Side-chain replacements in a nanobody against a plasmid maintenance killer protein

The target is a bacterial plasmid maintenance system killer protein, or possibly one domain of it.

Target sequence: MELVYASKKVEEQCTDLKAAKKLFAGSSKLAVSLIARVNALEQAVVLKDIVVQRQFHFHKLLNKNGKNLDGLFAIDVKARQDPWRIILRPLDEDNEQFKPCNIDEIAGIVEIVRIEEVSRHYE

The site brings together two stretches of the target: a strand, loop and helix near the amino terminus, and a loop rich in acidic residues, with arginines on nearby strands. The binder is a nanobody of 117 residues.

Starting sequence: QWQLVESGGGLVQAGGSLRLSCTASGFTVKYHKTGWYRQTAGNEREWVAFIKNKGKTKYADSVKGRFTISRDNAKNTVYLQMNSLKPEDTAVYYCAAKDTLRDSYSWGQGTPVTVSS

Folding the sequences together gives this model.
């Protein structure tokens, strides 16, 4: 899929092993897994190829703490027991989010995802 | 806060050219869909062109082949090169950037363009 990034910081964390290791306080296992998961996102043809992969634990984020998380999804960086997630937003061909964002209806046609952040705050 | 400042508008004869500039602050244009809209009195804003995060471009049919959008990431600036201008291109031109997190657009104040026959 085409990957777009929320910022330079997020792009570097997802594409540069040194930046990924810095994010994970020097953990090579988390950093290597992050880069591998980002590569899997890039190699996928459509989002459905990721949604069906059990090891990614693809799931919708629910609104909490007053934040609107509509249209946001997560996959595990490494394992479900780790709190780290890759936060994703499916986009259409115009880089607009789907409304409604019903993953069962759109996963087979989504070719663009935005990586909003890599975070442990969505567990 | 996101700010967008347009410049380069003015008066030009039909068949002429102008280059509009949009300098952004508070965000980096590379990571956000950025583009141009235009508006005539009494009408809704009309989409003209945008440049997507990866640098792919899209144009309204009415400007294809005449207008070119580009980006200078080092200057945090988006350009609209307008060639073969027609009187119907007369409008106030607005730079806009998509804030995907808030699902909203940020707008500049606009730069007027007048194309005389």
């Amino acid at each position: 899929m085409e990957l777009v990034y929320a910022s330079k910081k997020v792009e570097e964390q997802c594409t540069d092993l040194k930046a990924a290791k810095k994010l994970f306080a020097g953990s090579s296992k988390l950093a290597v897994s992050l880069i591998a998961r980002v590569n899997a996102l890039e190699q996928a043809v459509v989002l459905k190829d990721i949604v069906v992969q059990r090891q990614f634990h693809f799931h919708k984020l629910l609104n909490k703490n007053g934040k609107n998380l509509d249209g946001l999804f997560a996959i595990d960086v490494k394992a479900r027991q780790d709190p780290w997630r890759i936060i994703l937003r499916p986009l259409d061909e115009d880089n607009e989010q789907f409304k409604p964002c019903n993953i069962d209806e759109i996963a087979g046609i989504v070719e663009i995802v935005r990586i909003e952040e890599v975070s442990r705050h969505y567990e | 806060q996101w700010q967008l400042v347009e410049s380069g508008g003015g008066l030009v004869q039909a068949g002429g050219s102008l280059r509009l500039s949009c300098t952004a602050s508070g965000f980096t244009v590379k990571y956000h869909k950025t583009g141009w809209y235009r508006q005539t009195a009494g009408n809704e804003r009309e989409w003209v062109a945008f440049i997507k995060n990866k640098g792919k471009t899209k144009y309204a049919d009415s400007v294809k082949g005449r207008f070119t959008i580009s980006r200078d990431n080092a200057k945090n600036t988006v350009y609209l090169q307008m060639n073969s201008l027609k009187p119907e291109d007369t409008a106030v031109y607005y730079c806009a950037a998509k804030d995907t997190l808030r699902d909203s657009y940020s707008w500049g104040q606009g730069t007027p363009v007048t194309v005389s026959s």

Numbering is sequential along each chain and follows no antibody convention. The target's first stretch runs from E2 to E11, its acidic loop includes E93, D94 and E96, and its nearby arginines are R89 and R114. All structures and binding effects here are computed, not measured, and may be mistaken. Each step modifies the best design so far, called the template, and is judged against it.

Step 1. Per the model, Y31->H probably lowers affinity for the target sharply. In CDR1 of the template, Y31 lies against target Y5, A6, S7, K8 and E11, hydrogen bonds to E11, and bonds through its backbone to R114. The histidine variant cannot be placed reliably, perhaps because the smaller, more polar ring cannot cover that surface. The template keeps Y31.

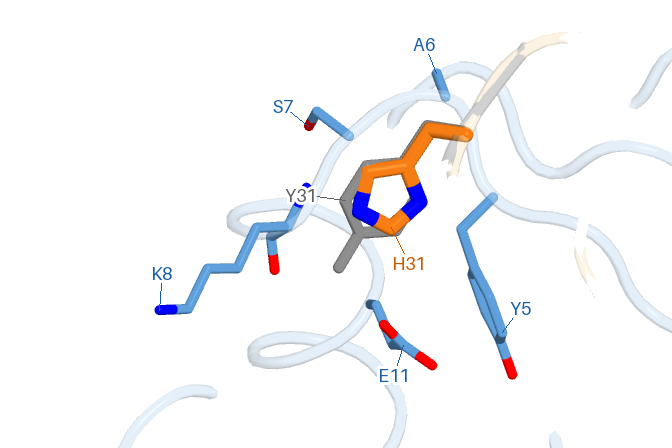
Y31->H laid onto the earlier design's pose near target Y5, A6, S7, K8 and E11, with the old side chain gray, the new one orange and target residues blue. The close-ups each come from a single predicted structure, whose polar contacts are dashed; only those that persist from model to model count as bonds in the text.

Step 2. K98->R is computed to be a probable improvement. Either residue at this CDR3 position forms a salt bridge with target E96. Elsewhere, binder T100 and D103 stop resting against target R114 and Q97, respectively, so the contacts do not explain the gain. Arginine's broad guanidinium group may simply meet the carboxylate better. R98 enters the template.

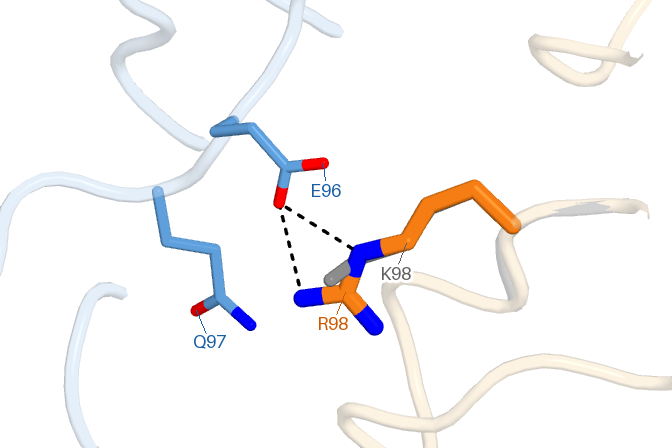
K98->R beside target E96 and Q97.

Step 3. In predicted binding, the D103->S variant is severely impaired. D103, in CDR3, forms a salt bridge with target K99. Serine is shorter and uncharged, and the variant has no dependable docked arrangement, which suggests that the charge pair helps hold CDR3 in place. D103 stays.

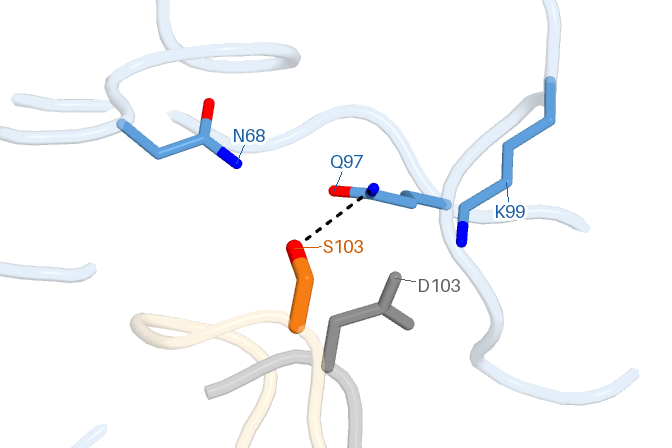
D103->S with target N68, Q97 and K99.

Step 4. For K52->V, the prediction is little change in binding. The CDR2 lysine hydrogen bonds to the backbone of target E93 and lies against D94 and N95. Valine keeps only the N95 contact, but binder F50 now meets target D94, which may compensate. The template is unchanged.

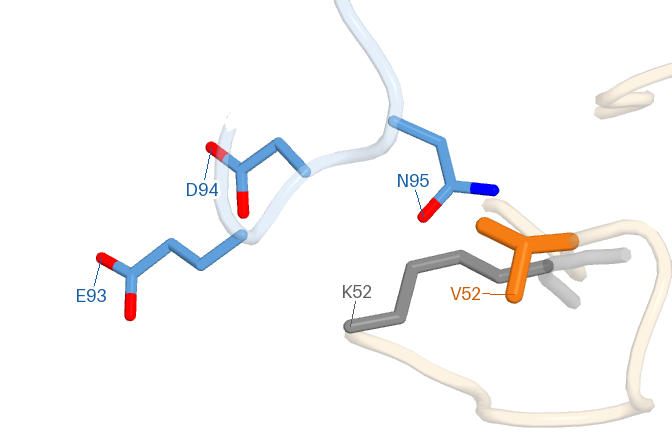
K52->V beside target E93, D94 and N95.

Step 5. According to the model, Y105->L probably weakens affinity greatly. Y105, in CDR3, hydrogen bonds to target E96, and with leucine no convincing complex emerges. Leucine has neither a hydroxyl nor an aromatic ring, and either absence could be responsible. Y105 is retained.

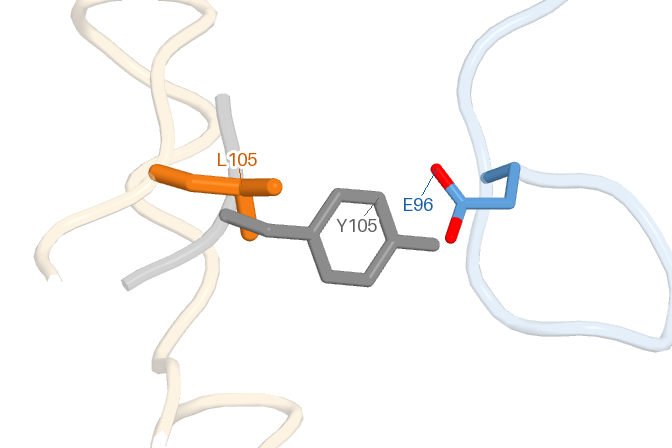
Y105->L next to target E96.

Step 6. T100->L is modelled as a probable improvement, and a large one. In the template, this CDR3 threonine hydrogen bonds to target R114. Leucine instead nestles against target R89, L91 and R114. Arginine carries its charge on a hydrocarbon stem, so these residues plausibly offer a nonpolar patch that is worth more to cover than the hydrogen bond is to keep. L100 joins the template.

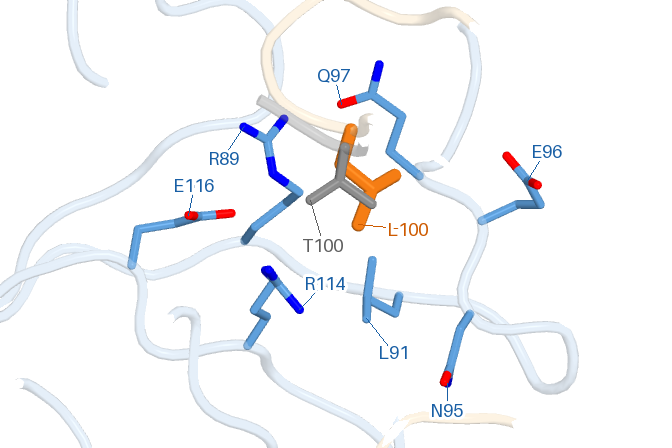
T100->L among target residues including R89, L91 and R114.

Step 7. As to binding, the R98->K variant is predicted to be impaired. Lysine preserves both the packing and the salt bridge with target E96, and it relieves the closeness of R98 to the positive target K99. However, binder D103 now sits near target E96, acid beside acid, which may contribute to the loss. The result agrees with step 2, and R98 remains.

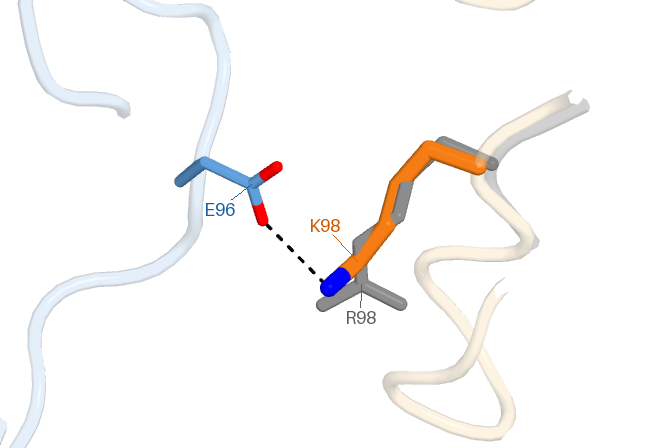
R98->K next to target E96.

Step 8. For T28->E, the prediction is enhanced binding. T28, in CDR1, has no lasting contact with the target, and glutamate only grazes target K8. So faint a contact explains little, although opposite charges can attract without forming a salt bridge. E28 is carried forward.

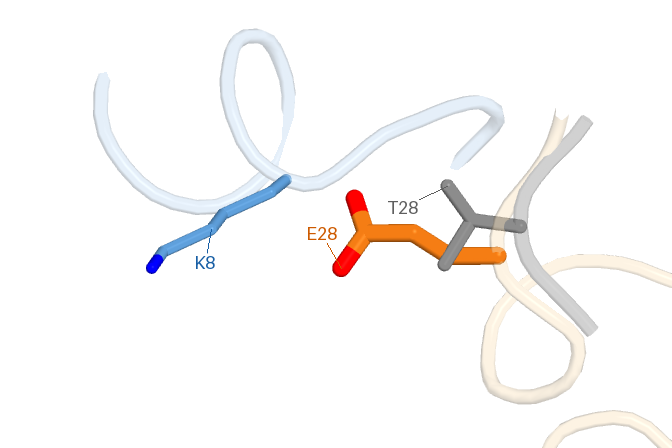
T28->E near target K8.

Step 9. Per the model, K56->R probably leaves affinity about where it is. Both side chains form a salt bridge from CDR2 to target E2, so either positive group seems to serve. A new hydrogen bond between binder N53 and target N95 brings no evident advantage. The template keeps K56.

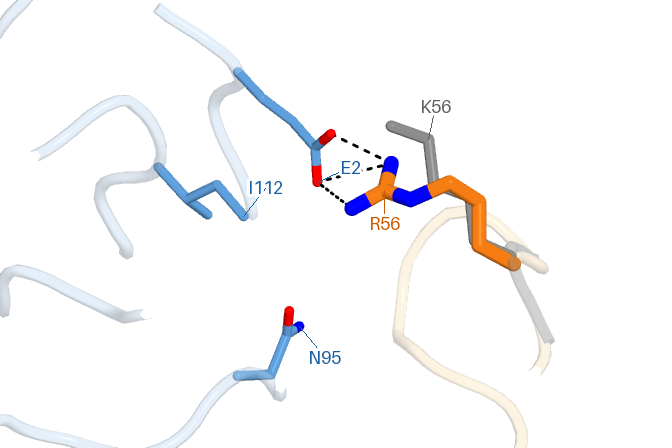
K56->R with target E2, N95 and I112.

Step 10. Y31->F together with L100->W is computed to be a probable impairment, and a large one. F31 keeps the tyrosine's packing but, lacking the hydroxyl, loses the hydrogen bond to target E11. W100 extends the leucine's contacts to target N95, E96 and Q97, while binder H32 loses its hydrogen bond to target R114. The missing hydroxyl, the bulky indole or both could be at fault. Neither replacement is kept.

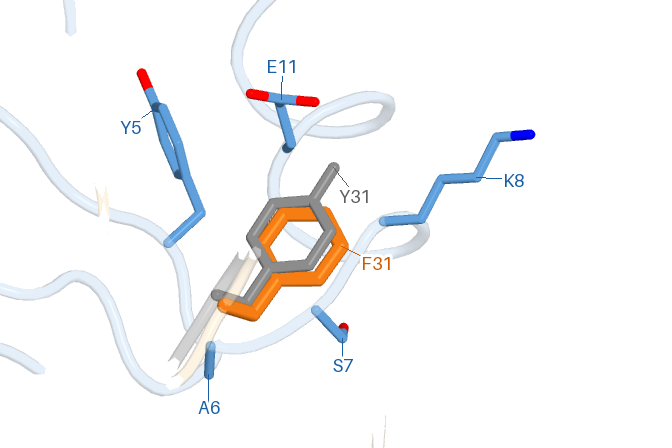
Y31->F with target Y5, A6, S7, K8 and E11.

Step 11. In modelled binding, the Y31->Q variant is heavily impaired. Glutamine retains the hydrogen bonds to target E11 and R114 but no longer lies against K8 and E11. Binder L100 also slips off target R114, and new contacts between binder E28 and target K8 do not make up the difference. Hydrogen bonding alone thus appears insufficient at position 31, and the tyrosine stays.

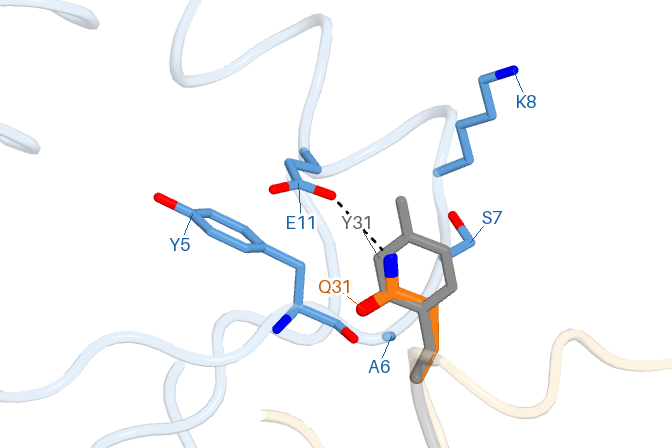
Y31->Q with target Y5, A6, S7, K8 and E11.

Step 12. For K52->V combined with N53->P, the prediction is stronger binding. In CDR2, V52 touches only target N95, and P53 keeps the contact with target V4 while giving up a backbone hydrogen bond to N95. Binder K56 leaves target E2 for a salt bridge with D94 and a hydrogen bond to the E93 backbone, the former partners of binder K52. Proline may stiffen the loop in a useful shape. Valine alone is neutral in step 4, but that template differs and proline is not tested alone here, so the gain belongs to the pair. Both enter the template.

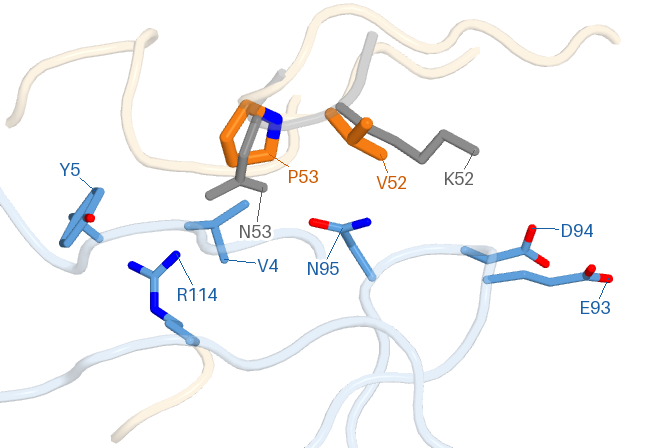
K52->V and N53->P with target V4, Y5, E93, D94, N95 and R114.

Step 13. According to the model, K54->R with K56->R probably does not alter affinity appreciably. R54, in CDR2, keeps the lysine's contacts with target E2 and V4 and adds a hydrogen bond to the L3 backbone. R56 still bonds to the backbone of target E93 but loses the salt bridge with D94. Gain and loss may cancel, and both lysines remain.

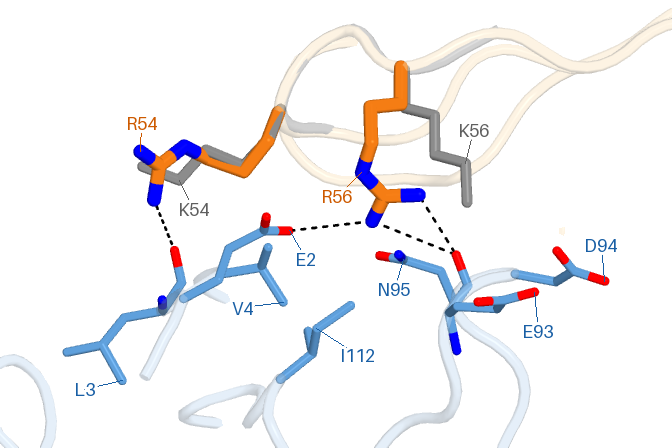
K54->R and K56->R among target residues including E2, L3, V4, E93 and D94.

Step 14. Y31->L together with P53->Y is modelled as a probable severe impairment. Of the tyrosine's contacts, L31 retains only packing with target S7 and the backbone bond to R114. Y53 still meets target V4 and adds a backbone bond to N95. The salt bridges from binder K30 to target E11 and from binder K56 to target D94 both disappear. Steps 1 and 11 make position 31 a likely cause, though Y53 may contribute. The template stands.

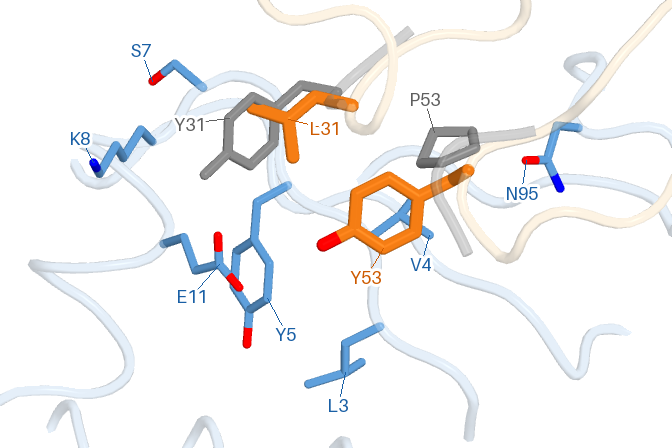
Y31->L and P53->Y among target residues including V4, S7, E11 and N95.

Step 15. In predicted binding, the L101->N variant is essentially unchanged. L101, in CDR3, only brushes target R89. Asparagine hydrogen bonds to that arginine, but binder D103 loses its hydrogen bond to target Q97. The exchange may be even, and exposed hydrogen bonds often gain little because water competes for them. L101 stays.

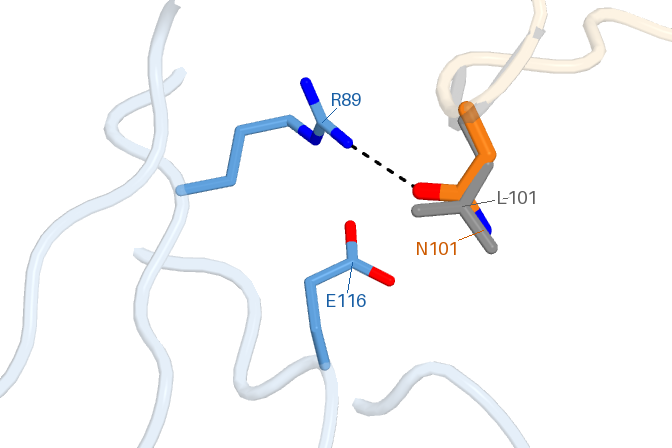
L101->N near target R89 and E116.

Step 16. For V52->W, the prediction is greatly reduced binding. Tryptophan itself touches more of the target, lying against D94 and N95 and bonding to the D94 backbone. Yet binder F50 parts from target D94, and binder P53 from target V4. Since flexible lysine and small valine are both tolerated here, the likely trouble is rigid bulk that displaces its neighbors. V52 is retained.

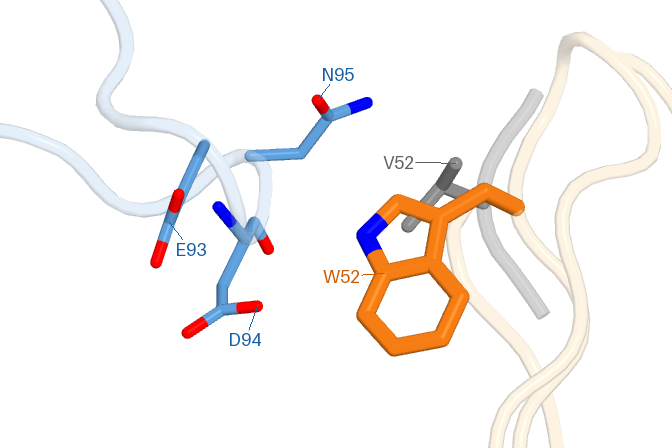
V52->W beside target E93, D94 and N95.

The best design of the series is the template from step 12, which carries T28->E, K52->V, N53->P, K98->R and T100->L. It is predicted to bind far better than the starting design, and its interface is modelled with confidence.

Final sequence: QWQLVESGGGLVQAGGSLRLSCTASGFEVKYHKTGWYRQTAGNEREWVAFIVPKGKTKYADSVKGRFTISRDNAKNTVYLQMNSLKPEDTAVYYCAARDLLRDSYSWGQGTPVTVSS

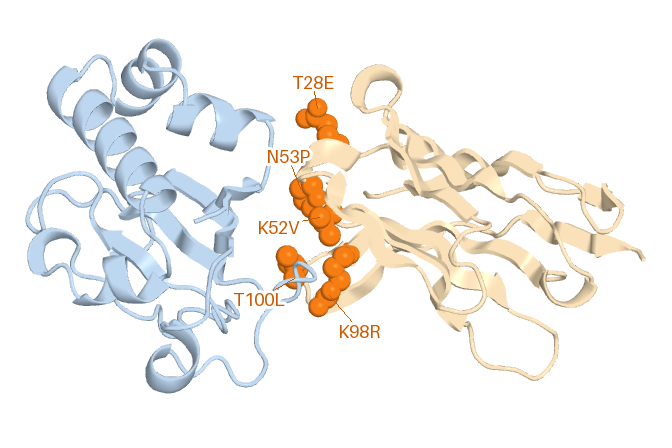
The whole final complex, with the target pale blue, the binder pale orange and the side chains that differ from the start as orange spheres.

In CDR1, the predictions favor tyrosine at position 31, where its ring covers the target from Y5 to K8 and its hydroxyl can reach E11. Every variant lacking it fares far worse. Beside it, binder K30 pairs with target E11 and binder H32 bonds to target R114, while glutamate is preferred to threonine at position 28, near target K8.

In CDR3, they favor arginine over lysine at 98, facing target E96, leucine at 100 against target R89, and aspartate at 103 opposite target K99. Tyrosine at 105 is also worth keeping, although its hydrogen bond is not among the final contacts. In CDR2, they favor the compact pair V52 and P53 against target N95 and V4, with binder K56 and K58, joined by K33 of CDR1, supplying positive charge to the target's acidic loop.

The replacements to avoid are those that remove Y31, D103 or Y105, or that put tryptophan at 52. Tryptophan at 100 is suspect but untested alone. On this surface, the predictions favor a side chain that fits its patch while leaving the important contacts of its neighbors intact.